# Changing a minibinder against a Trm112 family protein

The target was a Trm112 family protein from Candidatus Nitrosotalea sp. TS.

Target sequence: MEILACPIDKHFPLDIFEVLSKEDVISEGAIFCSKCSRFYPIIDEIPIMLPDELRDKNQEMEFLKKYKDKLPEKIVSKGTPWHL

Starting binder: SNFHYYYKAFVEIKGKNGQYFIAVAAEDEDGNMLGITGSIDEKGNAKIKIVEKASEKISKEEIREVLEEMLKLLKDKPEYAEKFREALEEKLSQ

In silico complex, binder last:
Amino acid sequence: MEILACPIDKHFPLDIFEVLSKEDVISEGAIFCSKCSRFYPIIDEIPIMLPDELRDKNQEMEFLKKYKDKLPEKIVSKGTPWHL
Amino acid sequence: SNFHYYYKAFVEIKGKNGQYFIAVAAEDEDGNMLGITGSIDEKGNAKIKIVEKASEKISKEEIREVLEEMLKLLKDKPEYAEKFREALEEKLSQ
Repeated sequence: MEILACPIDKHFPLDIFEVLSKEDVISEGAIFCSKCSRFYPIIDEIPIMLPDELRDKNQEMEFLKKYKDKLPEKIVSKGTPWHL
Repeated sequence: SNFHYYYKAFVEIKGKNGQYFIAVAAEDEDGNMLGITGSIDEKGNAKIKIVEKASEKISKEEIREVLEEMLKLLKDKPEYAEKFREALEEKLSQ
């Protein structure tokens, strides 16, 4: 079993922030790399652990707006590749 | 096809019954990029997302190849690997 590491800098461990759970799984949340300040949203139970080129900036900005009061400032206001 | 794999992961996330994440990202020789990410719960409910950035459409066979490379990490959980294959085929059938 591989360890969840930042796909960009291979940092381990990553921080996981739960926003919503459904039937004991995280349905909305965020994964955060403290080394590079990158975040990866969890949307509809699926982690967006993908390179920037495959990510949807508009979707993720709306995600941040929706959950700005439930996610840490290091993600919402200072996160990479984008923030509010 | 001859993919360069940037990232492959299969990780357990603690919860009452557990949740597992998968992710793989790859690029072919022409610079076309493919990502597959998903989750599965301990009951076997799998969800998958396929994302491409490509000048030409990546074939279904190539997408299956990329998933199979990631599924090598699931050798101790073949029932989960099969659920991810089923989820992929559903996505590919639209």

All structures and changes in binding described here were predicted by computer, and none was measured in the lab.

## The first and fourth strands and a connecting loop

K49->R, on the binder's fourth strand, was predicted to be tolerated. The lysine had rested against the target's I46, whereas the arginine lay against I48 and hydrogen-bonded to Q59. This looked like an even trade between long, positively charged side chains, and the starting sequence remained the working design.

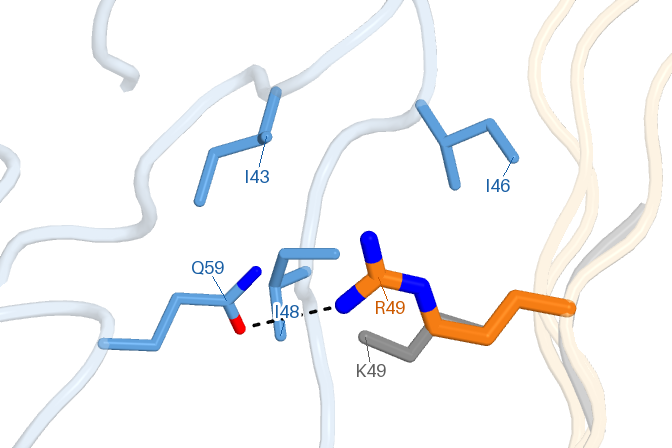
K49->R beside the target's I46, I48 and Q59, with the old side chain in gray, the new one in orange and target residues in blue. Only one of the repeated predictions is pictured each time, with dashes for its possible hydrogen bonds; a bond that most other predictions lack is treated as absent in the text.

V11->I, on the first strand, was predicted to be advantageous. Valine had touched the target's L4, and isoleucine, one carbon larger, reached M49 as well. The binder's Y7 also gained contact with the target's P51 and hydrogen bonds to the backbone of M49 and L50. A closer hydrophobic fit may have helped, and this mutant became the working design.

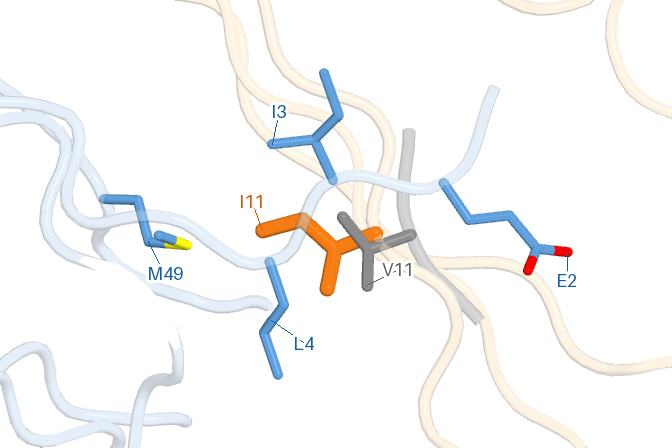
V11->I with the target's E2, I3, L4 and M49.

G18->S, in the loop before the second strand, was predicted to be advantageous and joined I11 in the working design. Glycine had only grazed the target's V25, and serine made no lasting contact, so direct contacts did not explain the gain. Elsewhere, the binder's Y6, A9 and I11 picked up the target's P51, M49 and I31, respectively, while its T37 and K53 lost touch with I46 and E53. Serine is less flexible than glycine and may have changed how the sheet settled.

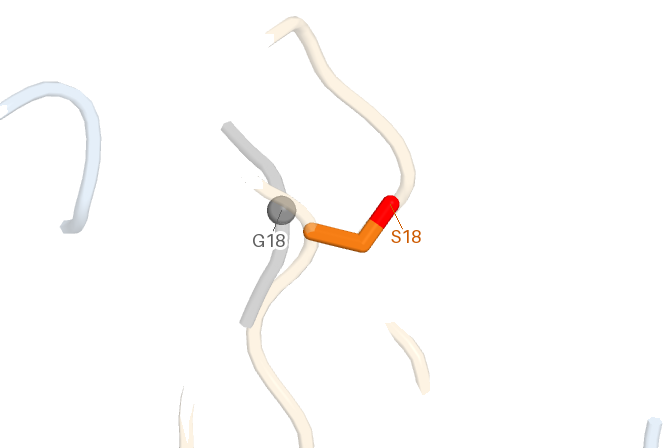
G18->S, with no target residue near enough to be drawn.

Back on the fourth strand, K47->R came out neutral in the prediction and was not kept. Lysine had formed salt bridges with the target's D44 and E45 while lying along E45 and I46. Arginine preserved all of this except the bridge to D44. Either positive side chain seemed to suit this acidic loop.

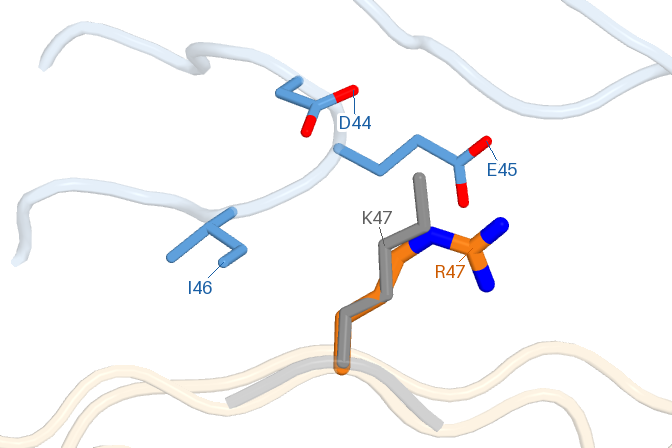
K47->R with the target's D44, E45 and I46.

## Facing the target from M49 to L54

A23->K, on the second strand, was predicted to be severely damaging and was dropped. Both side chains touched the target's M49, but with lysine present, the binder's A9 lost M49, its I11 lost I31, and its F10 lost a backbone hydrogen bond with L4. A long, charged side chain probably crowded a hydrophobic spot that alanine had fitted neatly.

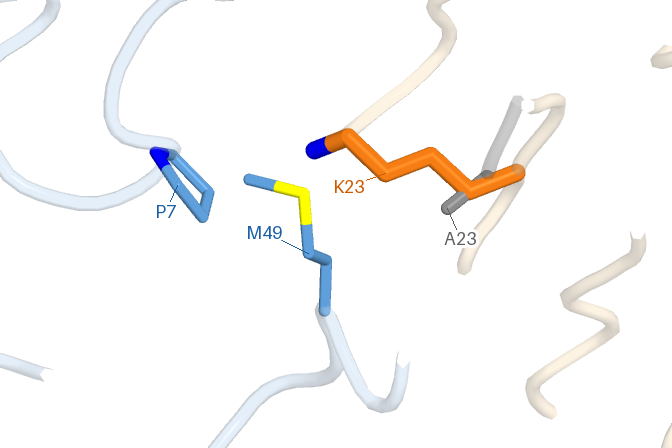
A23->K with the target's P7 and M49.

For G35->D, on the third strand, the prediction was also heavy damage, so glycine stayed. It had merely brushed the target's L50 and L54, whereas aspartate pressed against them, and the binder's Y7 came away from L50 and P51. Leucines offer a carboxylate nothing to replace the water it gives up, so the closer contact was probably a burden.

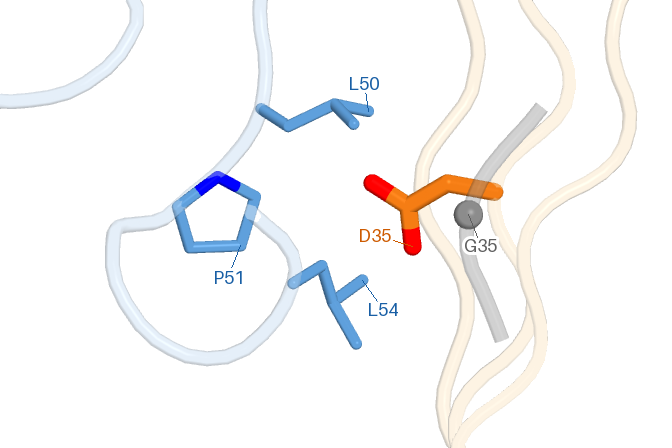
G35->D with the target's L50, P51 and L54.

## The hairpin formed by the first two strands

K16->E, in the hairpin's loop, was predicted to be tolerated, leaving the working design unchanged. Lysine had lain against the target's D24, while glutamate had no persistent partner. Reversing a charge beside an aspartate might seem costly, but a flexible loop side chain can probably just turn toward water.

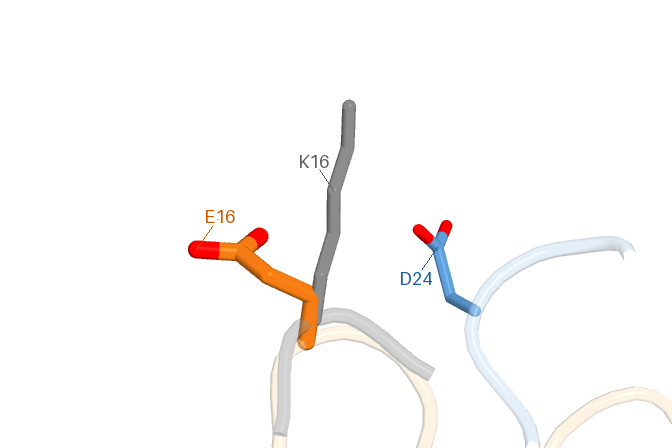
K16->E with the target's D24.

I11->V restored the original residue, now alongside S18, and was predicted to make little difference. In the working design, isoleucine touched the target's L14, I31 and M49, of which valine retained only M49. The earlier advantage of isoleucine therefore seemed to depend on context, and the gains at positions 11 and 18 could not simply be added together. I11 was retained.

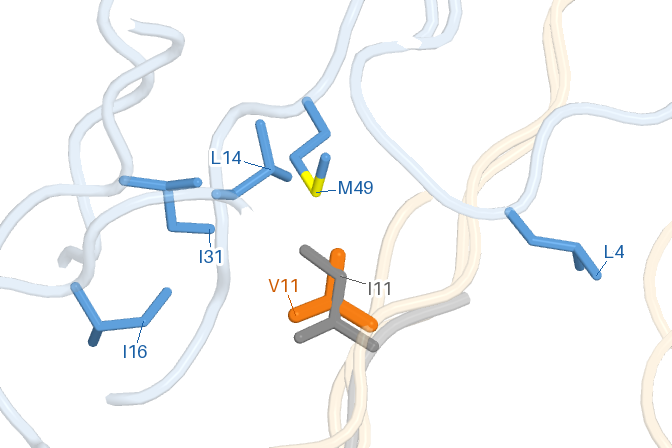
I11->V with the target's L4, L14, I16, I31 and M49.

Q19->N, on the second strand, was predicted to be strongly damaging and was discarded. Glutamine had lain against the target's V25 and I26 and hydrogen-bonded to the I26 backbone. Asparagine touched only V25, and the binder's Y7 again lost L50 and P51. Asparagine carries the same amide on a side chain one carbon shorter, which suggested that reach mattered here.

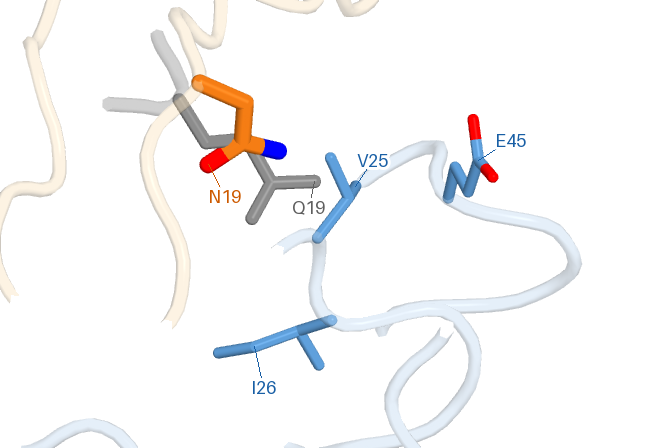
Q19->N with the target's V25, I26 and E45.

## The first strand and the loop at position 75

The prediction for E12->Q was no real change, and the mutant was not adopted. Glutamate had touched the target's M1, while glutamine only skimmed E2. Neither the negative charge nor this contact with the end of the target chain appeared to contribute much.

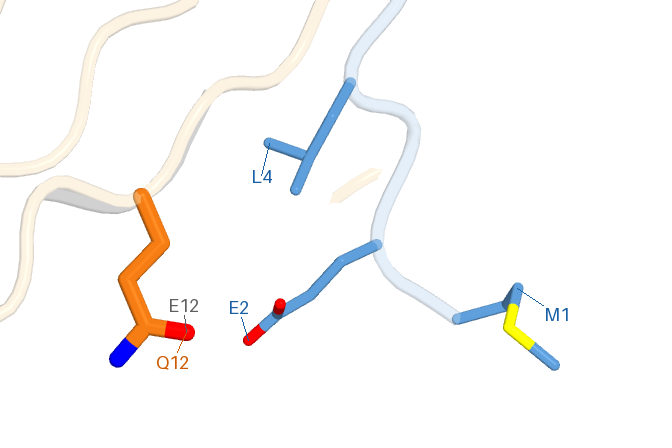
E12->Q with the target's M1, E2 and L4.

K8->R was likewise predicted to be tolerated, and lysine stayed. It had made only glancing contact with the target's L4 and P7, and arginine just brushed L4. The backbone hydrogen bond between the binder's F10 and the target's L4 disappeared without an evident penalty, so losing that bond was unlikely to explain the damage from A23->K by itself.

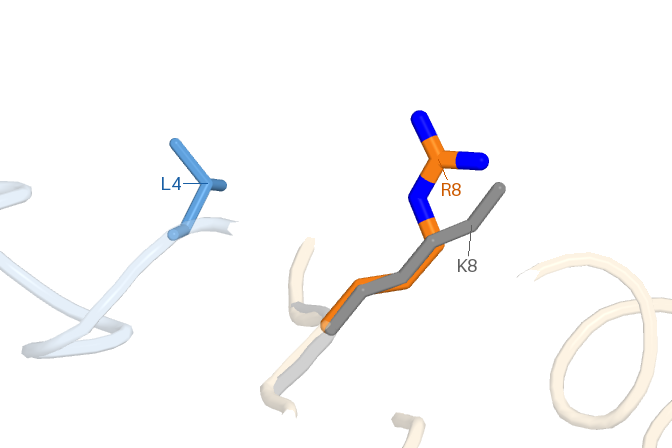
K8->R with the target's L4.

Y6->F was predicted to be neutral and was set aside. Either ring rested on the target's P51. Aromatic rings sit well against proline, and the tyrosine hydroxyl apparently added little.

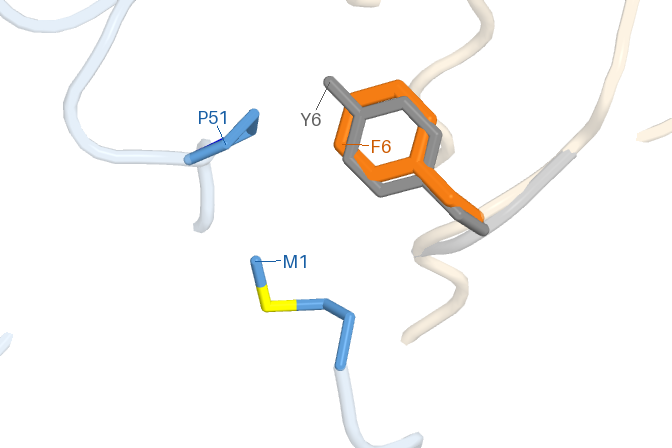
Y6->F with the target's M1 and P51.

K75->E, in a later loop, was predicted to be tolerated and was not carried forward. Neither residue had a stable contact with the target, which fitted the indifference to charge. The binder's L73 lost touch with the target's L4, as it had in several other neutral mutants, suggesting that this contact was dispensable.

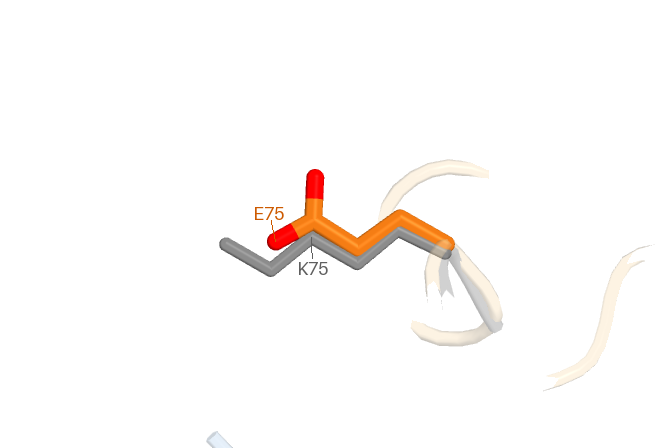
K75->E, with no target residue within drawing range.

## Around the target's P47 and L50

F21->R, on the second strand, was predicted to be very damaging, so phenylalanine remained. Its ring had nestled against the target's I31, I42 and P47. Arginine kept I42 and P47 and formed hydrogen bonds to the backbone of I26 and E45, but it lost I31. The new bonds probably could not repay the cost of replacing an aromatic ring with a charge in a hydrophobic pocket.

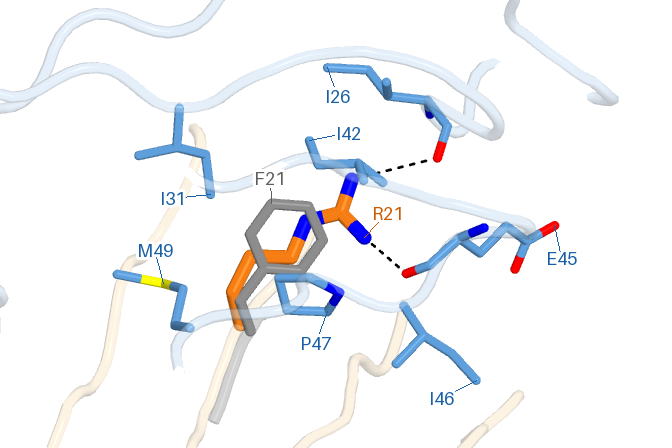
F21->R with the target's I26, I31, I42, E45 and P47.

T37->V, on the third strand, was predicted to be damaging, though less drastically, and was not kept. Threonine had hydrogen-bonded to the backbone of the target's P47 and touched L50. Valine kept L50 and added I46, but the hydrogen bond was gone. Since the two residues have nearly the same shape, the missing hydroxyl was the likely cause.

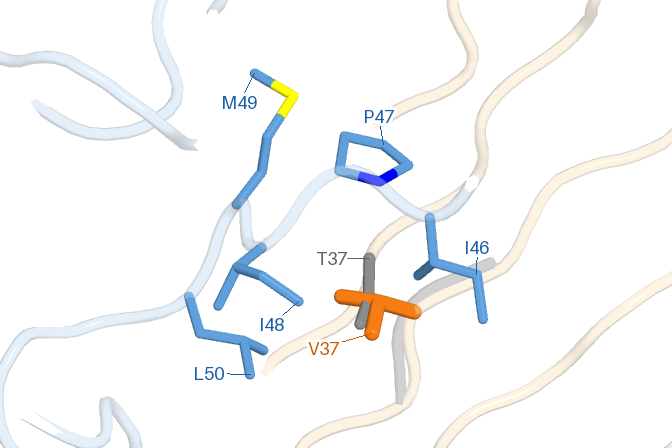
T37->V with the target's I46, P47 and L50.

Y7->R, on the first strand, was predicted to be tolerated and did not replace the working design. Tyrosine had spanned the target's P7, I8, M49, L50 and P51, with a hydrogen bond to the L50 backbone. Arginine held on to only P7 and I8, and the contacts did not explain why this cost so little. The result also suggested that the Y7 contacts lost with G35->D and Q19->N were not the main cause of their damage.

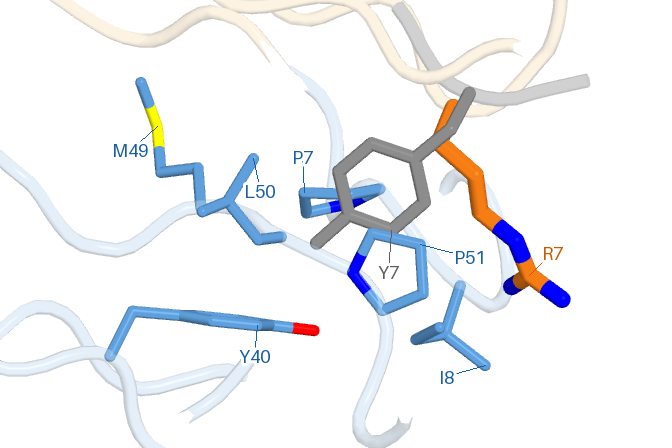
Y7->R with the target's P7, I8, M49, L50 and P51.

## What this target wants

The best design overall carried V11->I + G18->S. It was predicted to bind better than the starting design, with a confidently modelled interface.

Final binder: SNFHYYYKAFIEIKGKNSQYFIAVAAEDEDGNMLGITGSIDEKGNAKIKIVEKASEKISKEEIREVLEEMLKLLKDKPEYAEKFREALEEKLSQ

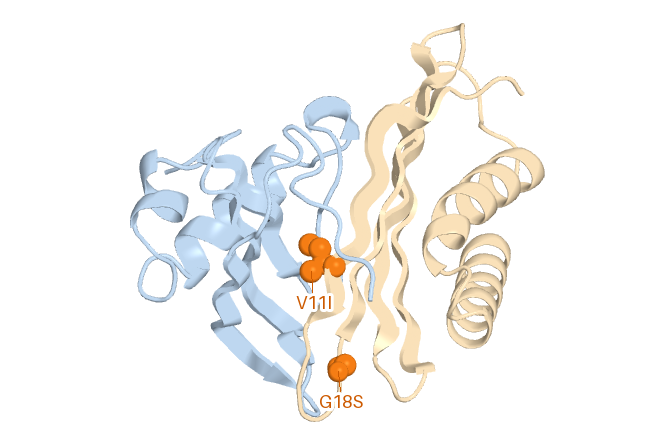
The final complex, with the target in pale blue, the binder in pale orange and the side chains that differ from the start as orange spheres.

The predictions favored a sheet whose second and third strands fitted the target closely. On the binder, that meant an aromatic F21 against the target's I31, I42 and P47, a small A23 beside M49, and G35 leaving room for L50 and L54. They also favored polar groups able to reach the target's backbone, with the binder's Q19 bonding to I26 and its T37 to P47. Only one alternative was tried at each of these positions, so other residues might also fit.

Serine was favored over glycine at binder position 18, and a branched hydrophobic residue suited position 11, although isoleucine's edge over valine was not apparent once S18 was present. Binder positions 6, 7, 8, 12, 16, 47, 49 and 75 each accepted a change without a predicted gain. The changes to avoid, according to the predictions, were adding charge at 21, 23 or 35, shortening the side chain at 19, and removing the hydroxyl at 37.